# Fitting a Minibinder to a Tetratricopeptide Repeat Surface

The target is a tetratricopeptide repeat protein from Malvoideae, and the sequence shown may be one domain of it. Such repeats are pairs of helices that often serve as docking surfaces for other proteins.

Target sequence: MNRREDEAIKILKKAMKKKKAQMKPNSSEANEIGFLLAELYIYKGDVQKASKCLAKVEASDAKFSLYKAIISMMDQKEQEAIQHWETFKEIQNQTIPPSFNEEEFTEFKNAVYLLKQDIDAAATQLKKQ

The binder is a minibinder of 84 residues.

Starting binder sequence: MSRKERIFRTFDEVVDERERNGEPLDAAEILDEMLERNPGDPEIRAKVERAARYLELLEGVIDDDEEVREVIYGLLLLLEILRN

Computed backbone of the complex, before any changes:
């Protein structure tokens, strides 16, 4: 991530926080902005703030469970990530007892690892500025 | 990221053209132009439509053209990196 991209993300974050402060807590709209803030914090590698943004959301939408699994993997909490991943697959497939697909979860873990490498590389580039 | 640069190149081209022509940076018009320049590209359509939804949620807190440009760029960047 270069300086231009970092500045754009800061401006976006400011707008999101400003709008969320105007919204009713736990409304559908506030949860959507909270989700976008969590995506922003994942992008910046801040797993603590990303987790806080999603901590109280009990959504039926699969995307919230997927992102909790991503955050758990980034925080090196694989068992929690498995639980959230299974919830994600359950909602996505609309089946109550989904079979755990170990290969598919391994592909997911590899994708999160690559994402973390990109985030770490971007953070290193910012320090050189 | 280099393999995902088509959407950012299109965005830069649309914004640069509007700025050269002295045109205001209207978010809906920019996104529509991006779709017009990439007909039949489902990946660009999906990302632009998702960005448009978030811009609707942010209505009323984006005050000037520079902020519009940076918010759209930030949304496109964020939605590209986390698509995996």
């Amino acid at each position: 991530m270069n300086r231009r991209e970092d500045e754009a993300i800061k401006i976006l974050k400011k707008a999101m926080k400003k709008k969320k402060a105007q919204m009713k807590p736990n409304s559908s709209e506030a949860n959507e902005i909270g989700f976008l803030l969590a995506e922003l914090y994942i992008y910046k590698g801040d797993v603590q703030k990303a987790s806080k943004c999603l901590a109280k959301v009990e959504a039926s939408d699969a995307k919230f469970s997927l992102y909790k699994a991503i955050i758990s993997m980034m925080d090196q909490k694989e068992q929690e990530a498995i639980q959230h991943w299974e919830t994600f697959k359950e909602i996505q497939n609309q089946t109550i007892p989904p079979s755990f697909n170990e290969e598919e979860f391994t592909e997911f873990k590899n994708a999160v690892y690559l994402l973390k490498q990109d985030i770490d590389a971007a953070a290193t580039q910012l320090k050189k500025q | 990221m280099s393999r995902k640069e088509r959407i950012f190149r299109t965005f830069d081209e649309v914004v640069d053209e509007r700025e050269r022509n002295g045109e205001p940076l209207d978010a809906a018009e920019i996104l529509d132009e991006m779709l017009e320049r990439n007909p039949g590209d489902p990946e660009i359509r999906a990302k632009v439509e998702r960005a448009a939804r978030y811009l609707e949620l942010l209505e009323g807190v984006i005050d000037d053209d520079e902020e519009v440009r940076e918010v759209i760029y930030g949304l496109l960047l964020l939605l590209e990196i986390l698509r995996n």

The site poses a mixed chemical problem. Target residues Ile9, Leu12, Leu36, Leu40 and Tyr43 offer a greasy surface that gains by being buried. Around it lie charges of both signs: Arg4, Lys18 and Lys19 on one hand, Glu5, Glu32 and Glu39 on the other. A binder must cover the first group without leaving the second unsatisfied. The starting design does this mainly with its third and fourth helices and the loop between them.

Every structure and every verdict below is computed; none has been measured in a laboratory.

Each mutant is compared with the parent, meaning the best design so far.

## 1. Tyr54Phe, Leu57Ile, Glu70Gln, Gly74Ser

Problem. In the parent's helix 3, Tyr54 lies against target Leu36, and Leu57 against target Glu29 and Ile33. In helix 4, Glu70 forms a salt bridge with target Arg4 and covers target Ile11, while Gly74 lightly touches target Ala8, Ile9 and Leu12. What do the four substitutions do together?

Solution. The mutant is predicted to be a far weaker binder, so the parent stays. Phe54 and Ile57 both gain contact with target Glu32, and Ser74 rests on Ala8, but Gln70 only grazes Ile11 and the whole pose shifts. Neutral Gln70 cannot keep the salt bridge, which may contribute; the blame cannot be divided among the four.

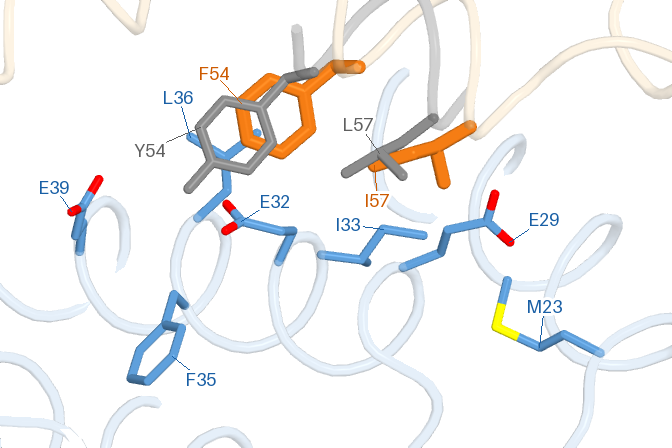
Close-up of Leu57Ile and Tyr54Phe, with old side chains gray, new ones orange and target residues, including Glu29, Glu32, Ile33 and Leu36, blue. The close-ups each come from a single predicted structure, whose polar contacts are dashed; the text goes by what most predictions agree on, which may be fewer bonds.

## 2. Lys4Met

Problem. Lys4 sits in binder helix 1 and has no steady contact with the target. Does exchanging its charge for a greasy side chain matter?

Solution. The substitution is predicted to be harmful, and the parent is kept. Met4 has no steady target contact either, so the interface does not explain the loss.

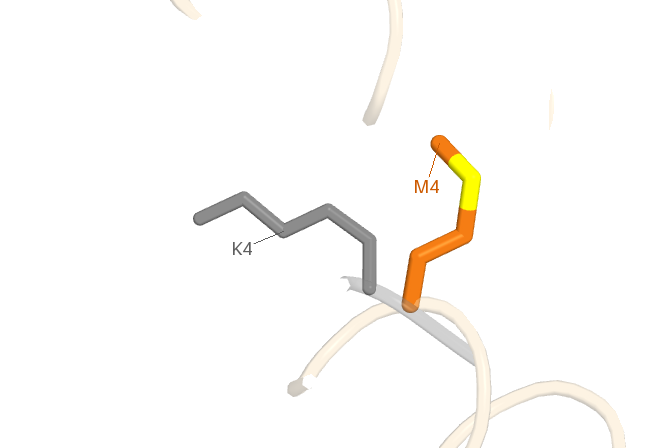
Close-up of Lys4Met, the old binder laid onto the new pose, with no target residue close enough to be drawn.

## 3. Arg53Glu, Leu58His, Glu67Leu, Leu78Gln

Problem. Leu58, in helix 3, covers target Met16 and Lys19. Leu78, in helix 4, is buried among target Leu36, Glu39, Leu40 and Tyr43. Arg53 and Glu67 have only marginal contacts, with target Glu32 and Ile11. How does the parent tolerate all four substitutions?

Solution. The predicted effect is strongly negative, and the parent stands. The model finds no dependable placement for this mutant, so its new contacts cannot be read. Polar Gln78 and His58 probably suit greasy surroundings poorly, though the grouped test cannot isolate either.

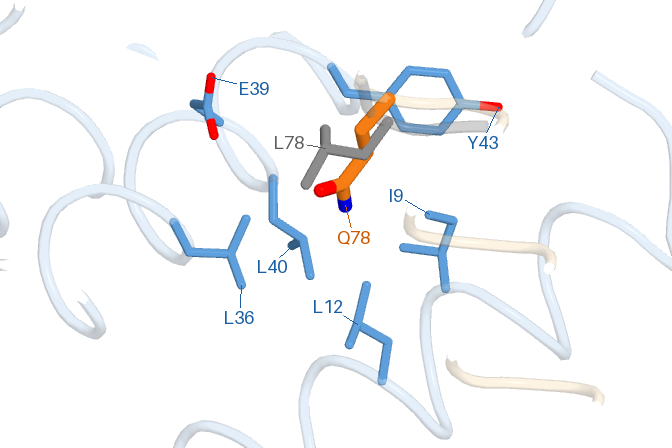
Close-up of Leu78Gln, the mutant laid onto the parent's pose, near target Leu36, Glu39, Leu40 and Tyr43.

## 4. Tyr73Lys

Problem. Tyr73, in helix 4, rests on target Arg4, Glu5 and Ala8. Can a long, charged side chain replace the aromatic ring?

Solution. The substitution is computed to be neutral, and the parent is retained. Lys73 keeps only the contact with Ala8. Elsewhere, binder Leu57 reaches target Glu32, and binder Arg69 no longer crowds the like-charged Arg4. The ring's contacts with Arg4 and Glu5 seem to count for little in the prediction.

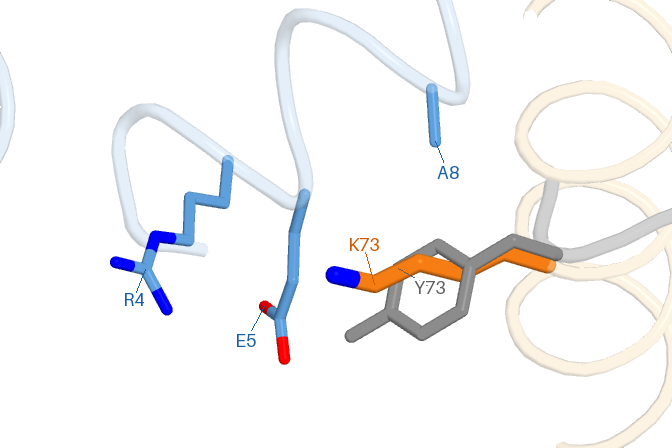
Close-up of Tyr73Lys beside target Arg4, Glu5 and Ala8.

## 5. Leu58Ile

Problem. Leu58 covers target Met16 and Lys19 from the end of helix 3. Isoleucine is equally greasy and has the same number of atoms, but it branches closer to the backbone. Is the swap harmless?

Solution. It is predicted to be harmful, so the parent remains. Ile58 still touches Met16 and Lys19, and binder Lys4 even gains a salt bridge with target Glu5. What disappears is the hydrogen bond from the backbone of neighboring Glu59 to target Lys19. The changed side-chain shape may disturb this junction.

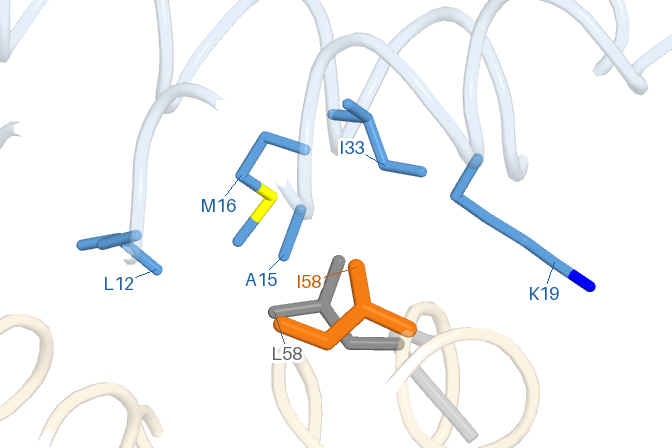
Close-up of Leu58Ile near target Leu12, Ala15, Met16, Lys19 and Ile33.

## 6. Tyr73Gln

Problem. The parent still has Tyr73 against target Arg4, Glu5 and Ala8. What if its replacement is polar but uncharged?

Solution. The mutant is expected to bind about as well as the parent, which is kept. Gln73, like Lys73 before it, holds on to Ala8 alone. Two quite different side chains give the same verdict, which suggests that this position is tolerant.

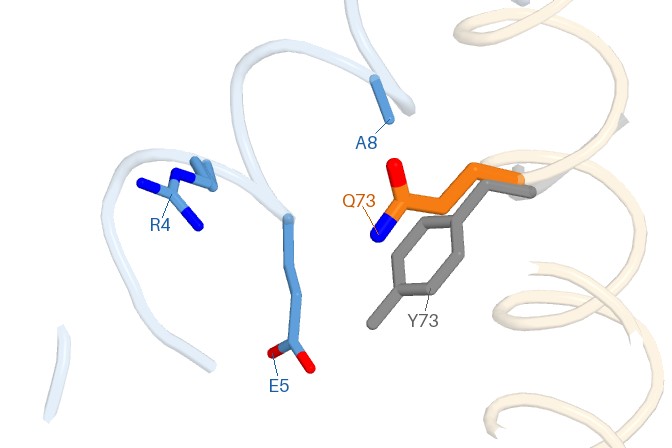
Close-up of Tyr73Gln beside target Arg4, Glu5 and Ala8.

## 7. Arg50Met, Leu57Val, Leu75Glu, Leu82Ala

Problem. Arg50, in helix 3, forms a salt bridge with target Glu39. Leu57 lies on target Glu29 and Ile33, Leu75 on target Leu12, and Leu82, near the end of helix 4, on target Glu39 and Ile42. What follows when all four change?

Solution. The modelled interaction gets much weaker, and the parent is unchanged. No reliable pose emerges from which to read contacts. The set removes one charge pair, trims two greasy side chains and puts a charge beside Leu12; any of these may hurt, and the test does not separate them.

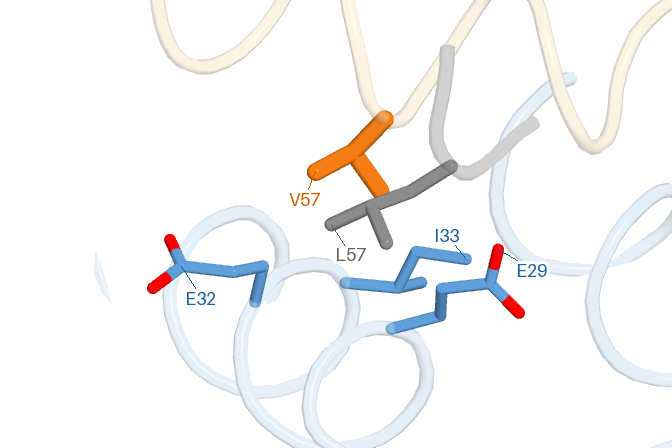
Close-up of Leu57Val near target Glu29, Glu32 and Ile33.

## 8. Leu58Ile, Glu59Leu, Glu67Met, Gly74Asn

Problem. Leu58 covers target Met16 and Lys19, and the backbone of loop residue Glu59 hydrogen-bonds to Lys19. Glu67 and Gly74, in helix 4, make only light contacts, the first with target Ile11, the second with Ala8, Ile9 and Leu12. What does the combination do?

Solution. It is computed to be very unfavorable, and the parent stays. The modelled pose is too uncertain to interpret. Leu58Ile is already harmful alone in the predictions and may contribute here, but the larger loss cannot be assigned.

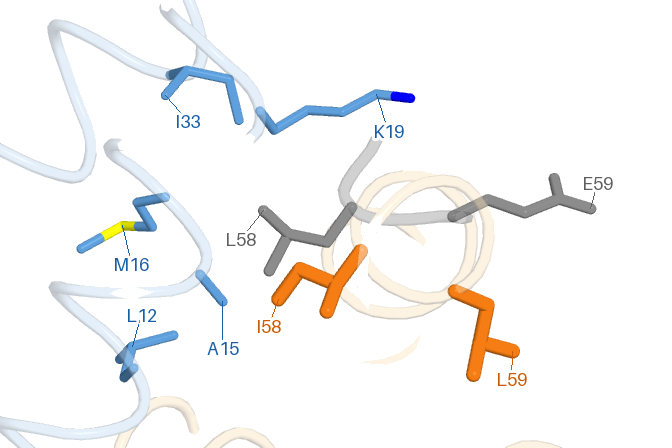
Close-up of Leu58Ile and Glu59Leu, the mutant laid onto the parent's pose, near target Leu12, Ala15, Met16, Lys19 and Ile33.

## 9. Leu79Phe

Problem. Leu79, in helix 4, has no steady target contact. Could a larger aromatic side chain reach the target and help?

Solution. It reaches, yet the predicted effect is neither positive nor negative, and the parent is kept. Phe79 touches target Leu36, the side chain of binder Tyr54 hydrogen-bonds to Glu32, and binder Lys4 pairs with Glu5. The contacts do not show why these gains bring no predicted benefit.

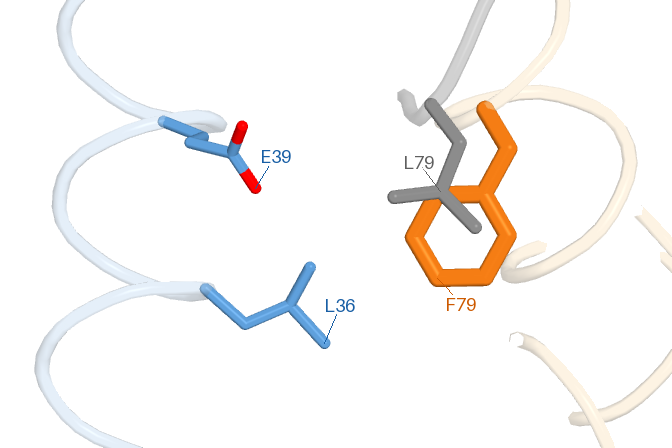
Close-up of Leu79Phe near target Leu36 and Glu39.

## 10. Ser2Thr, Val61Glu, Glu70Met, Ile81Lys

Problem. Ser2 touches nothing on the target. Val61, in the loop between helices 3 and 4, lies against target Ala15, Lys18 and Lys19. Glu70 pairs with target Arg4 and covers Ile11, and Ile81 rests on target Tyr43. What is the net effect of changing them all?

Solution. The mutant is predicted to be a stronger binder and becomes the parent, carrying all four substitutions forward. Glu61 forms a salt bridge with Lys18, stays against Lys19 and hydrogen-bonds to Gln22. Met70 gives up the Arg4 pairing but covers Glu7, Ala8 and Ile11, while Lys81 touches Tyr43 and Leu115. Opposite charge beside the two lysines is a likely contributor, though the credit remains shared.

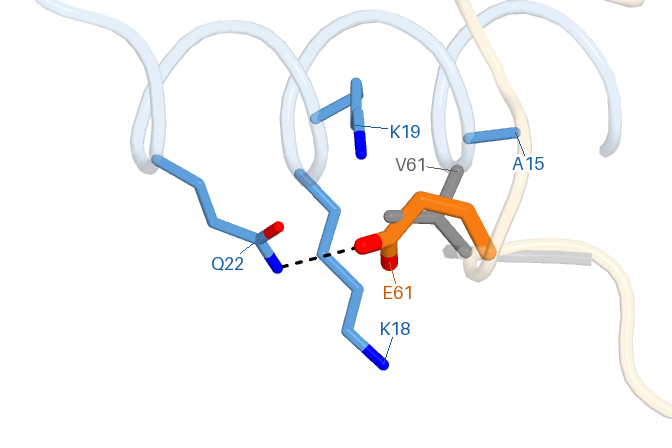
Close-up of Val61Glu near target Ala15, Lys18, Lys19 and Gln22.

## 11. Leu78Arg

Problem. In the new parent, Leu78 still occupies the greasy center of the site, by target Leu36, Leu40 and Tyr43. Can this position accept a positive charge?

Solution. The substitution alone is predicted to be severely harmful, so the parent holds. The model offers no trustworthy pose. A charged side chain is probably costly to bury among greasy neighbors.

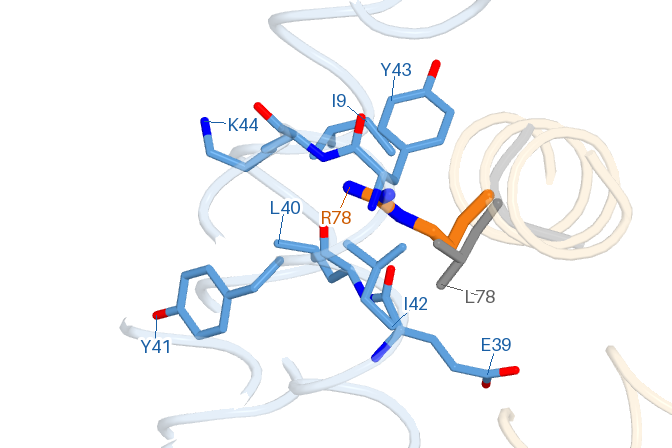
Close-up of Leu78Arg, the mutant laid onto the parent's pose, near target Ile9, Glu39, Leu40 and Tyr43.

## 12. Leu82Phe

Problem. Leu82, near the end of helix 4, touches target Glu39 and Leu115 in the current parent. Does a bulkier, aromatic side chain suit the spot?

Solution. It is computed to be favorable, and Leu82Phe joins the parent. Phe82 keeps both contacts and adds Ile42, Tyr43 and Tyr67. The larger aromatic surface likely fills this partly greasy area better.

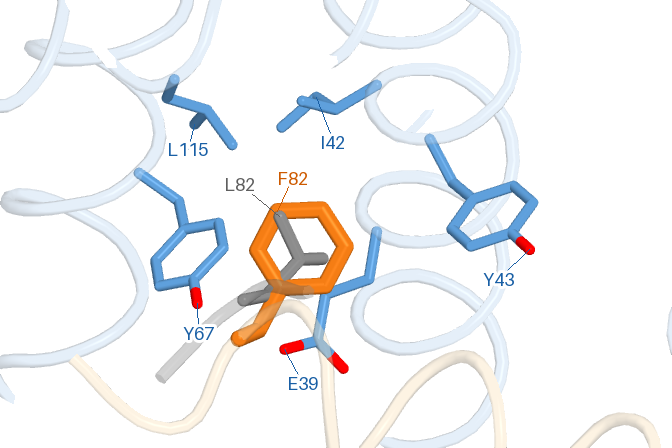
Close-up of Leu82Phe near target Glu39, Ile42, Tyr43, Tyr67 and Leu115.

## 13. Phe82Arg

Problem. Phe82 now lies among target Glu39, Ile42, Tyr43, Tyr67 and Leu115. Since Glu39 is negative, might arginine do as well here?

Solution. The mutant is expected to be a much weaker binder, and the parent keeps Phe82. Arg82 does gain a salt bridge with Glu39, but it comes close to like-charged Lys63 and loses the contacts with Ile42, Tyr67 and Leu115. Binder Arg50 also loses its own pairing with Glu39. One new charge pair apparently does not repay the lost greasy contact.

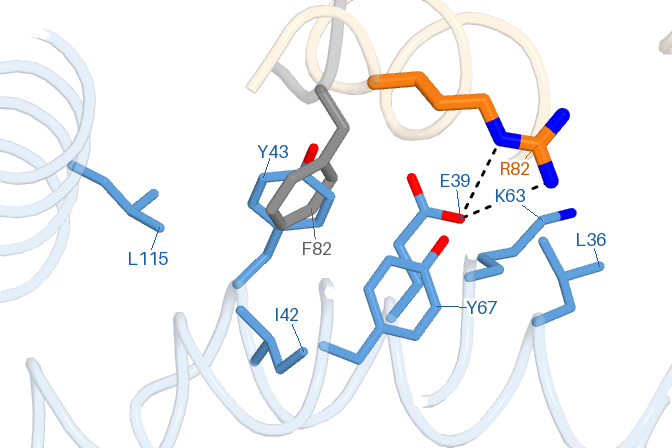
Close-up of Phe82Arg near target Glu39, Ile42, Tyr43, Lys63, Tyr67 and Leu115.

## 14. Arg50Glu, Leu58Phe, Glu59Gln, Leu78Arg

Problem. Arg50 pairs with target Glu39, Leu58 covers target Met16, Lys19 and Ile33, and the backbone of Glu59 bonds to Lys19. Leu78 is surrounded by target Ile9, Leu12, Leu36, Leu40 and Tyr43. What happens when all four are replaced?

Solution. The predicted effect is heavily negative, and the parent remains. No contacts can be read with confidence. Leu78Arg is just as damaging alone in the predictions, so it may account for much of this, while Glu50 would set a negative charge near Glu39; the other contributions stay unknown.

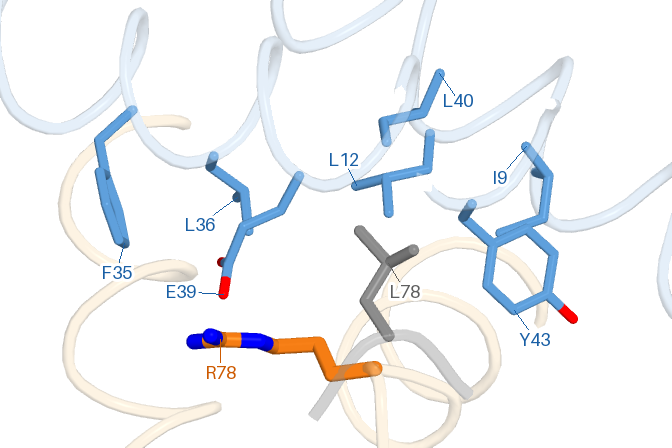
Close-up of Leu78Arg, the mutant laid onto the parent's pose, near target Ile9, Leu12, Leu36, Leu40 and Tyr43.

## 15. Arg83His

Problem. Arg83 lies in the loop after helix 4, with no steady target contact. What does a smaller, ring-shaped polar side chain do there?

Solution. The modelled interaction gets stronger, and Arg83His enters the parent. His83 hydrogen-bonds to target Glu39, while binder Arg50 loses its salt bridge with that same residue. The new polar contact probably outweighs the lost pairing.

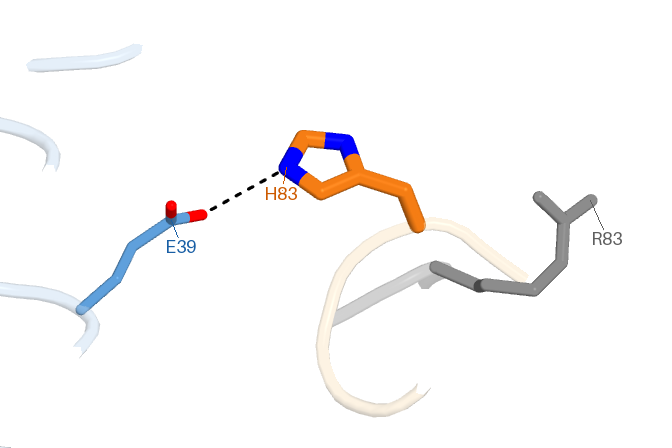
Close-up of Arg83His near target Glu39.

## 16. Glu67Ile

Problem. Glu67, in helix 4, only just meets target Ile11. Would a greasy side chain be a better partner?

Solution. The substitution is predicted to be very harmful, and the parent is kept. Ile67 meets Ile11 just as lightly as Glu67 does, so the contacts leave the size of the loss unexplained.

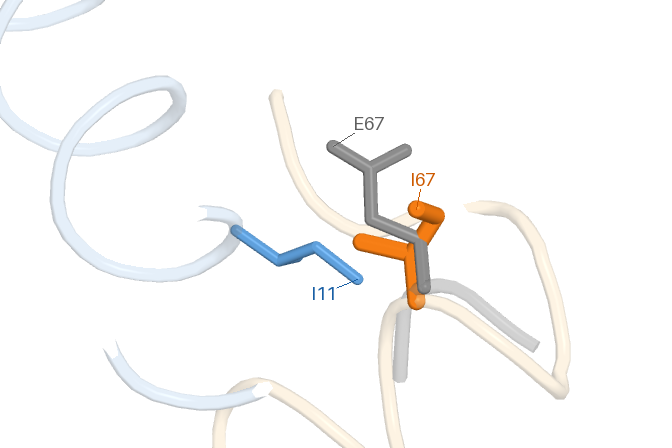
Close-up of Glu67Ile near target Ile11.

## 17. Asp65Glu

Problem. Asp65, at the start of helix 4, has no steady target contact. Does lengthening the side chain while keeping its charge alter anything?

Solution. It is predicted to be harmless but no improvement, so the parent stays. Glu65 does not touch the target either, and the conserved charge fits the flat result.

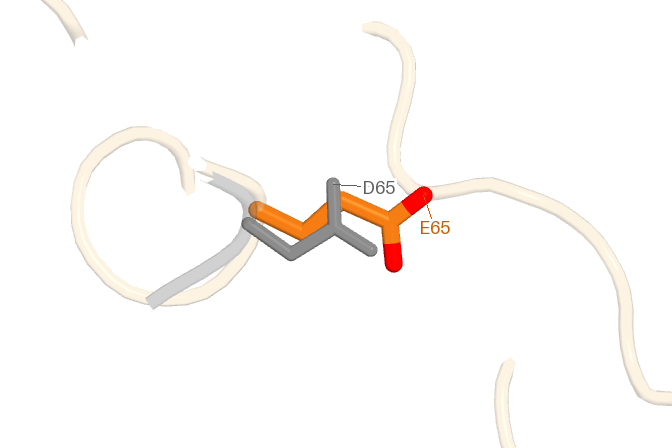
Close-up of Asp65Glu, with no target residue close enough to be drawn.

## 18. Gly74Thr

Problem. Gly74, in helix 4, runs close to target Ala8, Ile9 and Leu12 with no side chain of its own. Is there room for one?

Solution. The mutant is computed to be far less favorable, and the parent keeps Gly74. Thr74 presses on Leu12, but binder Asp12 loses its salt bridge with Arg4, Leu58 loses Ile33 and Glu61 loses its hydrogen bond to Gln22. New contacts appear too, including a salt bridge between binder Arg53 and Glu32. The added bulk probably upsets a close fit.

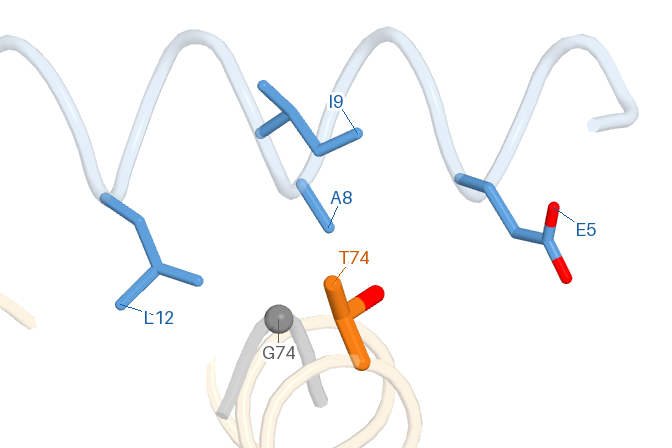
Close-up of Gly74Thr near target Glu5, Ala8, Ile9 and Leu12.

## 19. Phe11Leu, Leu58Gln, Glu59Gly, Leu77Phe

Problem. Phe11, in helix 1, makes slight contact with target Arg4. Leu58 covers Met16, Lys19 and Ile33, the backbone of Glu59 bonds to Lys19, and Leu77, in helix 4, rests on target Glu5, Ile9 and Tyr43. Can all four change at once?

Solution. The mutant is predicted to be a much weaker binder, and the parent is unchanged. Its pose is not dependable enough to interpret. Polar Gln58 in a partly greasy spot is one plausible cause among four.

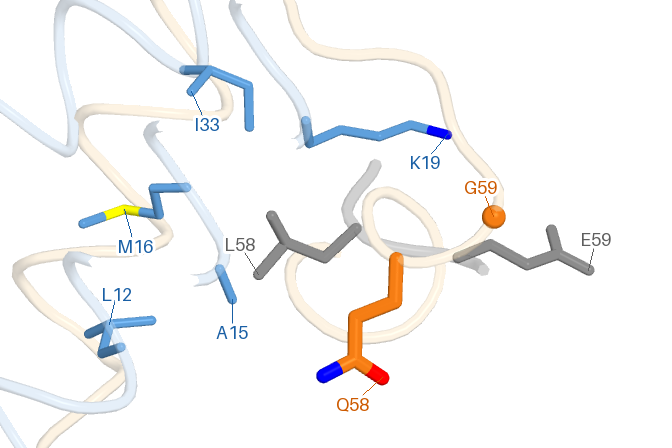
Close-up of Leu58Gln and Glu59Gly, the mutant laid onto the parent's pose, near target Met16, Lys19 and Ile33.

## The final design

The overall best is the Arg83His mutant, which carries Ser2Thr, Val61Glu, Glu70Met, Ile81Lys, Leu82Phe and Arg83His. It is predicted to be a far stronger binder than the starting design.

Final binder sequence: MTRKERIFRTFDEVVDERERNGEPLDAAEILDEMLERNPGDPEIRAKVERAARYLELLEGEIDDDEEVRMVIYGLLLLLEKFHN

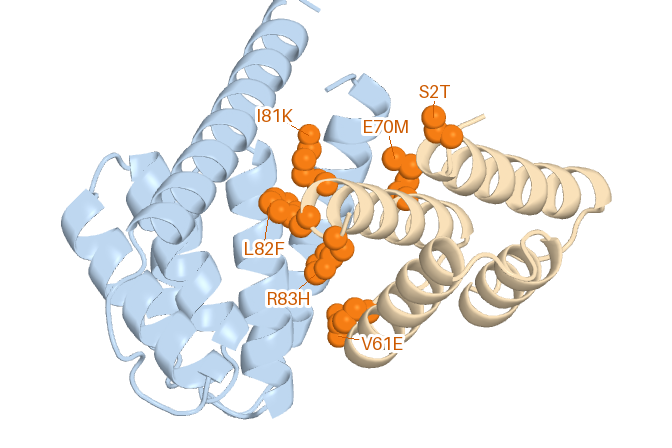
The whole final complex, with the target pale blue, the binder pale orange and the side chains that differ from the start shown as orange spheres.

## What this target wants from a binder

The predictions favor a greasy core on the binder's helix 4. Position 78 needs a greasy side chain such as leucine, facing target Ile9, Leu12, Leu36, Leu40 and Tyr43; arginine alone there is predicted to be very damaging. Position 82 favors a large aromatic side chain: phenylalanine outranks leucine, and arginine fares badly even though it pairs with Glu39. At position 58, leucine is the safest choice, since even isoleucine is predicted to be worse.

Charge appears to help at the edges. A negative side chain at position 61 suits target Lys18 and Lys19, and histidine at 83 suits Glu39. The first of these arrives together with methionine at 70 and lysine at 81, so their separate values remain open.

Position 74 is best left as glycine, because threonine alone is predicted to be very harmful. Glu67 is also best kept, although its contacts do not say why, and the same caution applies to Lys4. Position 73 tolerates tyrosine, lysine or glutamine, which leaves it free to serve other needs. Above all, the predictions advise against placing charge in the greasy center, and against counting new contacts as proof of a better binder.